# Side-chain swaps in a minibinder against riboflavin biosynthesis intermediates N-glycosidase

The starting design is a 90-residue minibinder that lays its second and fourth helices against the target, riboflavin biosynthesis intermediates N-glycosidase. All structures and outcomes here are computed rather than measured, so real binding may differ.

Target: MSYDLMVFEPEAAPKNHDAFMGWYFTLTKWNDGPYDDPARTSARLHAWVREMQRTFPDMNSPEAEIHLKDDEGVLGDYTIGRQFIYAGFAWSKAVAAAGEAERLAKLHGVGLFDVSSDREEVWLPVNGTLELAHQKRARFFKRLSRLLRGR

Starting design: MKELNKLLKEVKEKYGKKAEKLLKKVVKFQMNNLKEQGGMSEEEIEEVGVEFLKIVLKETPPEKYNKDKVKYEARLYFKEKYFKFLEENQ

Predicted starting complex, target first:
């Protein structure tokens, strides 16, 4: 499985955890495309994804097909919405990807949702840091139920 | 690999060349992640990829094909299968 995360415009996101998850499930219905044009997203998220791709090149770009035959594990899979970016990385690169994503989220003042975490942790930018804004207690069946409804 | 390639040909026929290229990349990316996690055999990993493509072909008519949705569905499917494997082998 991939290591997944989402960065987002803080002002676009609900502050309550249940409302945030409802917004996330709406976003992941993929009904507001296209999702391959960085010009459609905010300036902050555009800067985030451009710098992120310097370390984890976009697997969906034509250049990745030409240049990255020997190390597919360094690639990132980016889906770019108007106020969020959903990204997936090789699990072997999860620590490096999370670190770079967090660093760039702090730098550009965007929120971070740790999609792969059992706790559904949501982090917001505060004065050049990321602070935990909300989460849930991990419940195995509750998490599976939410994933199935988001289909 | 031979069964996977056969299904990718069916993807091309049903959804087009761009969909075939995308689904090949997506499935191989997820299969490599299972390999890196460890514990699953290459045969078990290939079976997950084959079953995912069969589900796509069965449940998605050409007019409803959405590349971003199918990428997300692959992530959910491979994650679910990996956690099921862990539960069965702990």
């Amino acid at each position: 499985m991939s290591y997944d995360l989402m960065v987002f415009e803080p002002e676009a996101a609900p502050k309550n955890h249940d409302a945030f998850m409802g917004w996330y499930f709406t976003l992941t219905k993929w009904n507001d495309g296209p999702y391959d044009d960085p010009a459609r997203t905010s300036a902050r998220l555009h800067a985030w994804v451009r710098e992120m791709q310097r370390t984890f090149p976009d697997m969906n770009s034509p250049e990745a097909e030409i240049h990255l035959k020997d190390d597919e594990g360094v690639l990132g899979d980016y889906t770019i919405g108007r106020q969020f970016i959903y990204a997936g990385f090789a699990w072997s690169k999860a620590v490096a990807a999370a670190g770079e994503a967090e660093r760039l989220a702090k730098l550009h003042g965007v929120g971070l949702f740790d999609v792969s975490s059992d706790r559904e942790e949501v982090w917001l930018p505060v004065n050049g840091t990321l602070e935990l804004a909300h989460q849930k207690r991990a419940r195995f069946f509750k998490r599976l139920s939410r994933l199935l409804r988001g289909r | 690999m031979k069964e996977l390639n056969k299904l990718l040909k069916e993807v091309k026929e049903k959804y087009g060349k761009k969909a075939e290229k995308l689904l090949k990349k997506v499935v191989k990316f997820q299969m490599n992640n299972l390999k890196e996690q460890g514990g699953m055999s290459e045969e078990e990993i290939e079976e997950v990829g084959v079953e995912f493509l069969k589900i796509v072909l069965k449940e998605t008519p050409p007019e409803k094909y959405n590349k971003d949705k199918v990428k997300y569905e692959a992530r959910l499917y491979f994650k679910e299968k990996y956690f099921k494997f862990l539960e069965e082998n702990q």

On binder helix 2, Phe29 rests among target Ser2, Met59, Phe89 and Ala90, while Glu36 and Gln37 reach target Ser92 and Trp91. Helix 4 sets Tyr72 against target Trp30 and Tyr86, pairs Lys71 and Arg75 with target Asp77, and covers target Met1 with Lys79, Tyr82 and Phe83. Each design is made from, and compared with, the best so far, called the reference.

## p.Leu34Arg

With p.Leu34Arg, the design is predicted to bind much more weakly. Leucine only grazes target Met1, whereas arginine lies against it and hydrogen-bonds to its backbone. However, binder Phe29 and Gln30 lose their contacts with target Ser2, suggesting that the longer side chain unsettles its neighbours.

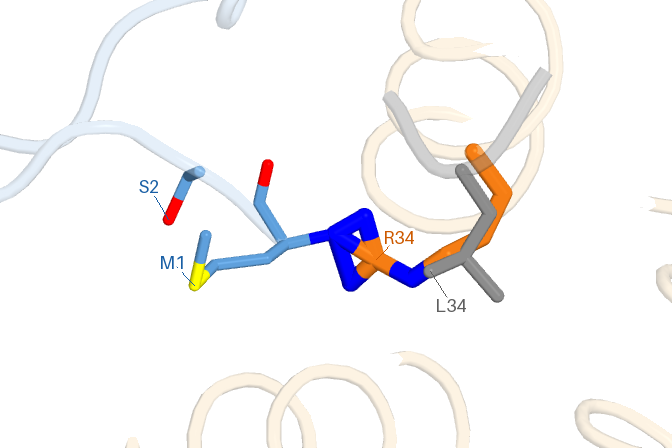
Close-up of p.Leu34Arg, with the old side chain gray, the new one orange, and target Met1 and Ser2 blue. Each close-up shows one of several predicted models, with close polar atoms joined by dashes; the discussion ignores those that don't recur across predictions.

## p.Leu34Tyr + p.Gln37Val + p.Lys69Phe + p.Lys71Tyr

These swaps are predicted to be severely damaging, and the binder cannot be placed reliably. Valine cannot reproduce Gln37's hydrogen bond to target Trp91, nor tyrosine Lys71's salt bridge to target Asp77. Either loss could contribute, but neither is isolated.

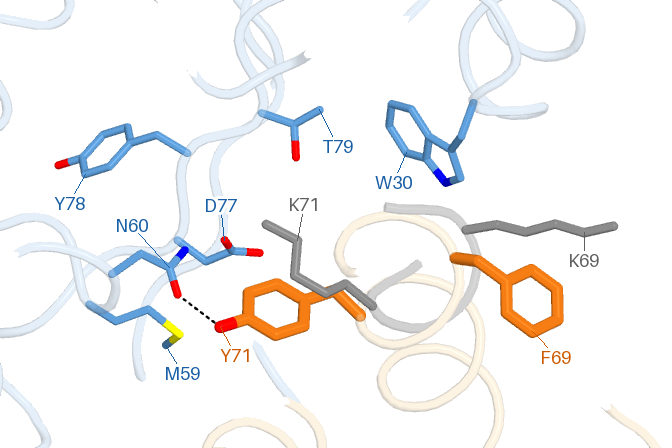
Swaps p.Lys71Tyr + p.Lys69Phe near target Trp30, Asp77 and Thr79.

## p.Lys18Glu + p.Asp68Tyr + p.Val70Thr

This design is expected to be a far weaker binder, with no dependable placement. Of the replaced residues, only Asp68 has steady contacts, with target Trp30, Tyr35 and Thr79. A bulky ring might disturb that fit, although the other swaps could act through the binder's fold.

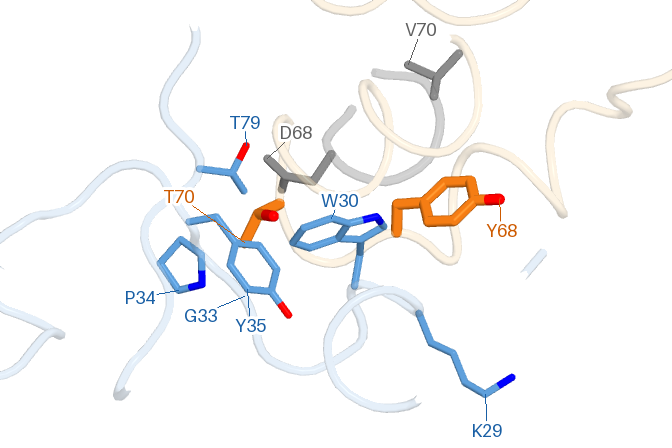
Swaps p.Asp68Tyr + p.Val70Thr, overlaid on the earlier pose, near target Trp30, Tyr35 and Thr79.

## p.Leu34Asn + p.Glu36Asn + p.Gln37Asp + p.Lys71Arg

Much weaker binding is predicted for this combination, and no trustworthy complex emerges. In the reference, Glu36 and Gln37 hydrogen-bond to target Ser92 and Trp91. Their shorter replacements may reach poorly, and asparagine and aspartate generally destabilize helices. Arg71 retains the charge facing target Asp77 but changes its geometry.

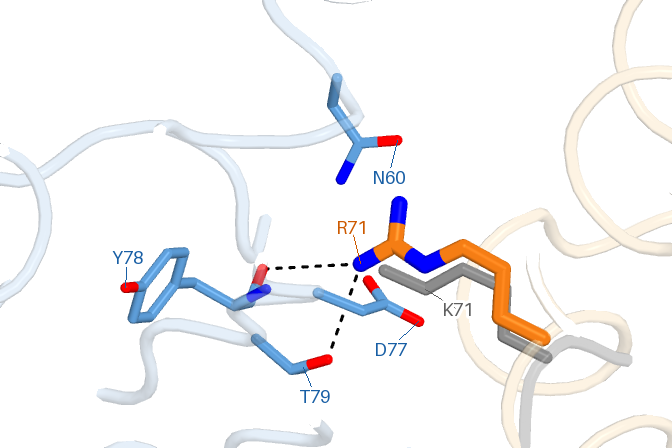
Swap p.Lys71Arg beside target Asn60, Asp77, Tyr78 and Thr79.

## p.Gln37Glu + p.Asp68Tyr + p.Tyr72Phe

Together, these swaps are predicted to be damaging. Binder Tyr68 keeps aspartate's contacts and adds hydrogen bonds to target Tyr35 and Asp36, so a ring can fit here. Binder Glu37 and Phe72 stay against the target but lose the hydrogen bonds to its Trp91 and Tyr24, respectively, which may outweigh the gains.

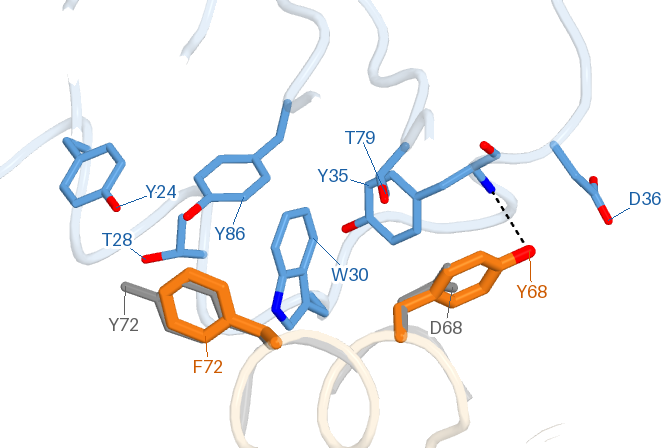
Swaps p.Asp68Tyr + p.Tyr72Phe among target Tyr24, Trp30, Tyr35 and Asp36.

## p.Arg75Met

The p.Arg75Met design is predicted to bind more tightly and becomes the reference. Arginine forms salt bridges with target Asp4 and Asp77 and touches target Tyr86, while methionine simply rests against Asp4. The contacts do not explain the gain, though a neutral side chain may cost less to bury.

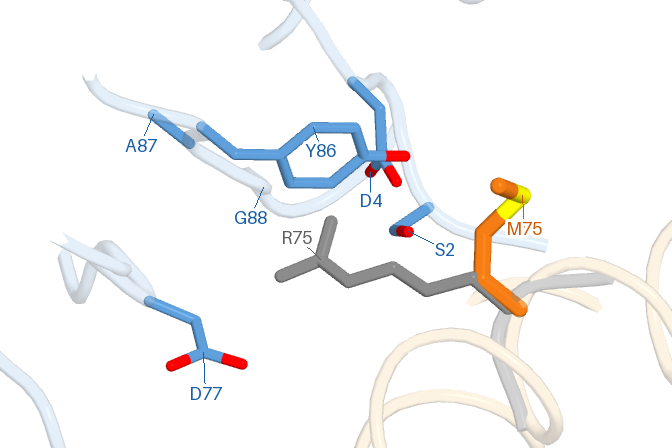
Swap p.Arg75Met beside target Asp4, Asp77 and Tyr86.

## p.Lys71Asn + p.Tyr72Phe + p.Phe83Leu

A much weaker binder is expected from these swaps. Binder Asn71 offers target Asp77 a hydrogen bond in place of a salt bridge, Phe72 loses target Tyr24, and Leu83 gives up steady contact with target Met1. With Met75 already present, losing another positive charge near this acidic patch may be especially costly.

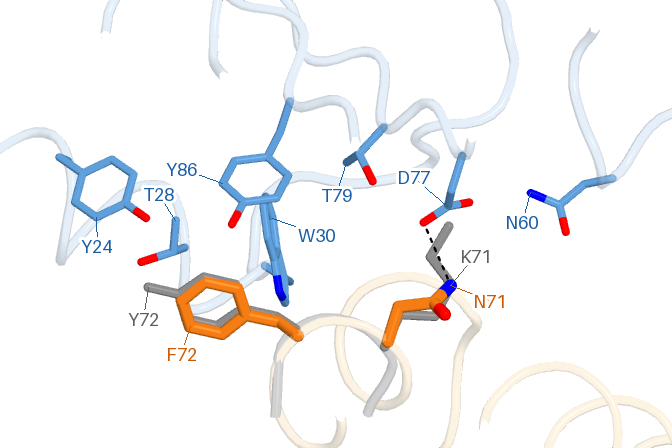
Swaps p.Tyr72Phe + p.Lys71Asn near target Tyr24, Trp30 and Asp77.

## p.Asn33Asp + p.Lys67Leu + p.Asp68Pro + p.Lys79Leu

This set is predicted to be highly damaging and leaves the binder's position uncertain. Asn33 hydrogen-bonds to the backbone of target Trp91, and aspartate lacks its amide donor. Proline could also distort helix 4 where Asp68 meets target Trp30, but individual effects cannot be separated.

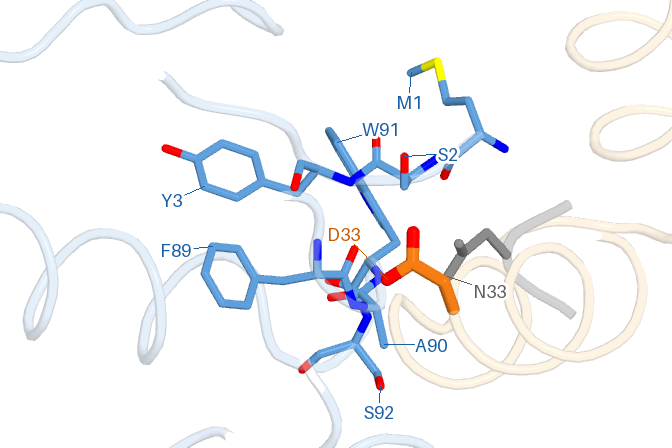
Swap p.Asn33Asp, overlaid on the earlier pose, near target Met1, Ser2 and Trp91.

## p.Tyr72His + p.Met75Arg + p.Lys84Glu

This design is expected to be a stronger binder, and all its swaps pass into the reference. His72 loses target Tyr24 but keeps a ring against target Thr28, Trp30 and Tyr86, so the Tyr24 hydrogen bond appears dispensable here. The restored Arg75 pairs with target Asp77, touches target Tyr86 and now hydrogen-bonds to target Thr79, without its original bridge to target Asp4. Glu84 has no steady contact. The smaller histidine may let arginine settle better, though no swap is isolated.

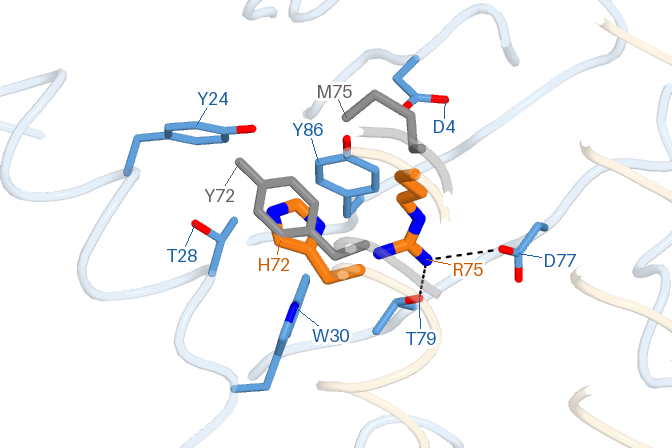
Swaps p.Tyr72His + p.Met75Arg among target Trp30, Asp77, Thr79 and Tyr86.

## p.Glu73Ala

On its own, p.Glu73Ala is predicted to be damaging. Neither side chain steadily contacts the target. Binder Gln37 shifts its hydrogen bond from the backbone of target Met1 to target Trp91, which does not clearly explain the result.

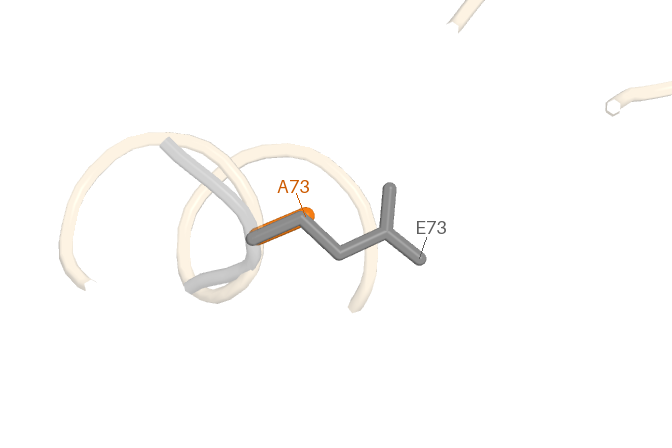
Swap p.Glu73Ala, with no target residue close enough to draw.

## p.Gln37Asn + p.Ser41Thr + p.Thr60Ile + p.Glu73Ala

This combination is predicted to be advantageous and is carried forward whole. Asn37 preserves glutamine's contact with target Trp91 and its hydrogen bond to the backbone of target Met1, and now also nestles against that methionine. The other positions have no steady target contacts. Since Ala73 alone is unfavorable, the gain probably depends on its companions, through the closer fit at 37 or the loop changes at 41 and 60.

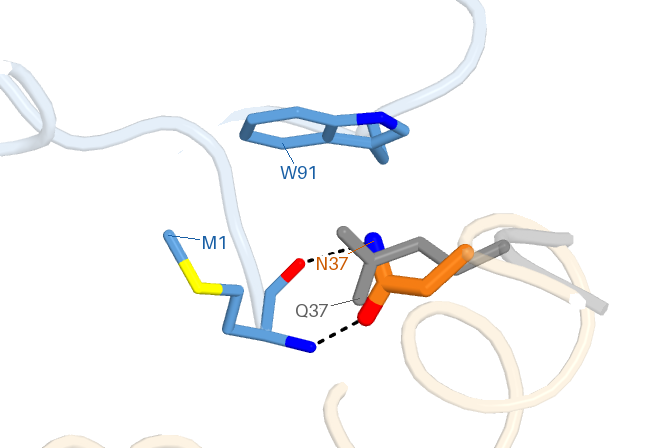
Swap p.Gln37Asn beside target Met1 and Trp91.

## p.Gln30Arg + p.Lys67Ser + p.Lys69Met

With these swaps, the design is predicted to bind far more weakly. Arg30 keeps the hydrogen bond to target Ser2 and adds a salt bridge to target Asp77. However, Ser67 forfeits the bridge to target Asp36, and Met69 loses target Trp30 and Asn31. The new ion pair apparently cannot offset the losses at the start of helix 4.

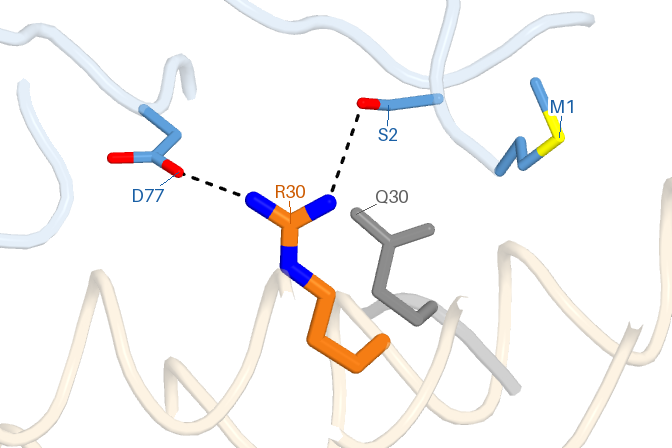
Swap p.Gln30Arg near target Met1, Ser2 and Asp77.

## p.Phe83Asp

The single swap p.Phe83Asp is predicted to be severely damaging. Phenylalanine covers target Met1, whereas aspartate makes no steady contact, and binder Asn37 loses its hold on Met1 too. A small, charged group seems ill suited to sheltering this hydrophobic side chain, even though binder Phe78 now touches it.

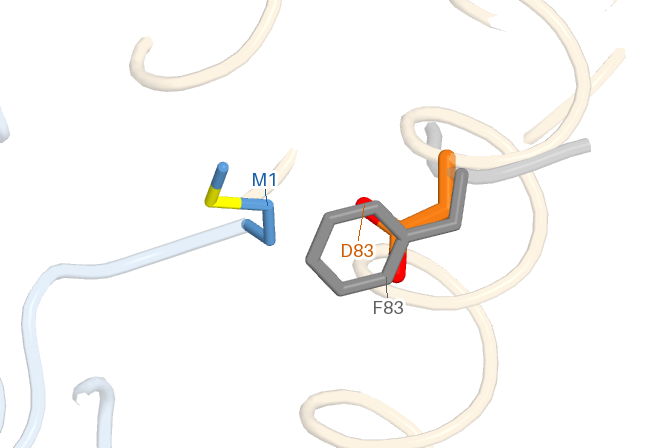
Swap p.Phe83Asp beside target Met1.

## p.Glu36Leu

A weaker binder is expected from p.Glu36Leu. Glutamate hydrogen-bonds to the backbone of target Trp91 and Ser92 and to the serine hydroxyl. Leucine's side chain cannot accept hydrogen bonds and only brushes this loop, which probably accounts for the decline.

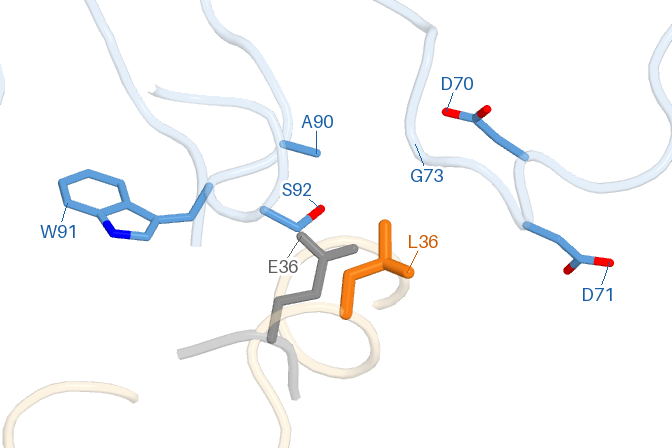
Swap p.Glu36Leu near target Ala90, Trp91 and Ser92.

## p.Leu34Tyr + p.Asn66Tyr + p.His72Val + p.Arg75Phe

This design is predicted to bind much more weakly, and its placement is unresolved. Val72 removes the ring lying against target Trp30 and Tyr86, while Phe75 cannot supply arginine's polar links to target Asp77 and Thr79. The tyrosines added at the interface rim may also contribute.

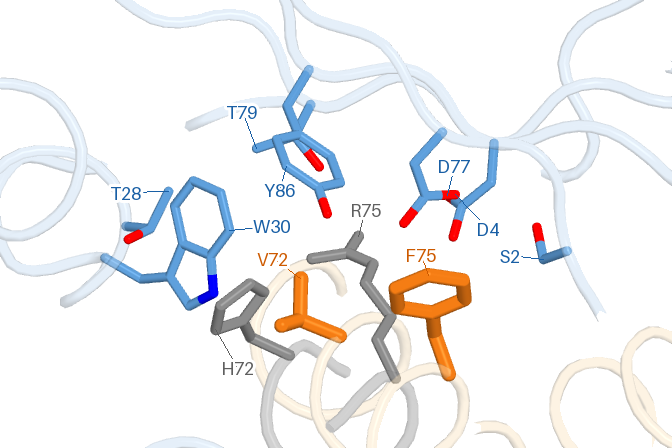
Swaps p.Arg75Phe + p.His72Val near target Trp30, Asp77 and Tyr86.

## p.Leu22Thr + p.Lys25Leu + p.Phe29Arg + p.Lys67Arg

These swaps are expected to give a far weaker binder. Arg29 still touches target Met59 but abandons target Ser2, Phe89 and Ala90 for polar contacts with target Glu72 and Leu75. Arg67 loses the salt bridge to target Asp36 despite keeping its charge. These losses plausibly outweigh Leu25's closer contact with target Met59.

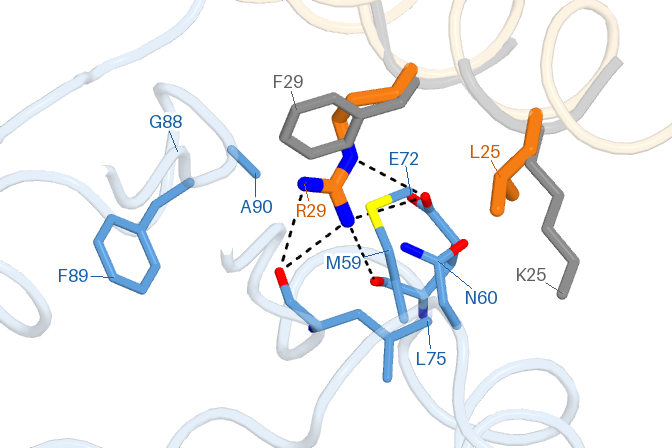
Swaps p.Phe29Arg + p.Lys25Leu near target Met59, Glu72 and Phe89.

## p.Gln37Asn + p.Ser41Thr + p.Thr60Ile + p.Tyr72His + p.Glu73Ala + p.Lys84Glu

The best design overall carries these swaps, with position 75 back at arginine. It is predicted to bind far more tightly than the starting design, through a confidently modelled interface.

Final design: MKELNKLLKEVKEKYGKKAEKLLKKVVKFQMNNLKENGGMTEEEIEEVGVEFLKIVLKEIPPEKYNKDKVKHAARLYFKEKYFEFLEENQ

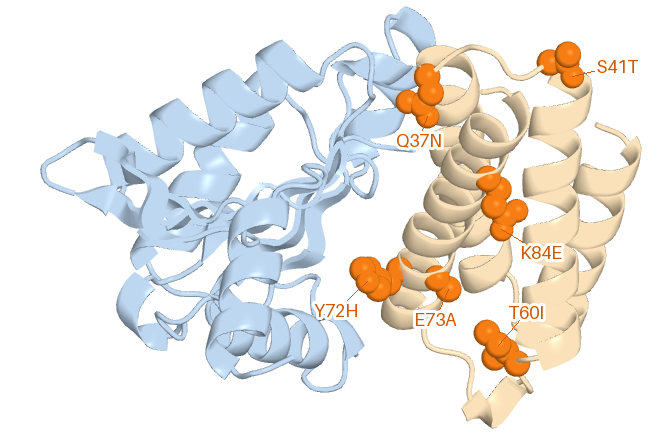
The final complex, with the target pale blue, the binder pale orange and side chains differing from the start as orange spheres.

## What the predictions favor

The predictions favor hydrophobic cover for the target's methionines: binder Phe83, alongside Tyr82 and Lys79, over target Met1, and binder Phe29 against target Met59 and Phe89. Nearby, the target's N-terminus and Trp91–Ser92 loop suit hydrogen-bonding side chains, supplied by binder Gln30, Asn33, Glu36 and Asn37.

Along helix 4, they favor a ring such as His72 against target Trp30 and Tyr86, with binder Asp68 and Lys69 also meeting Trp30. Binder Lys67 complements target Asp36, and Lys71 and Arg75 complement target Asp77. Position 75 appears context-dependent, since methionine is preferred in the starting background.

The clearest things to avoid are aspartate at 83 and leucine at 36, each tested alone. Arginine at 34 is also disfavored despite its new contacts, as is Ala73 without accompanying swaps. Charging position 29 or replacing the lysines at 67, 69 and 71 looks unfavorable too, although that evidence comes only from combined swaps.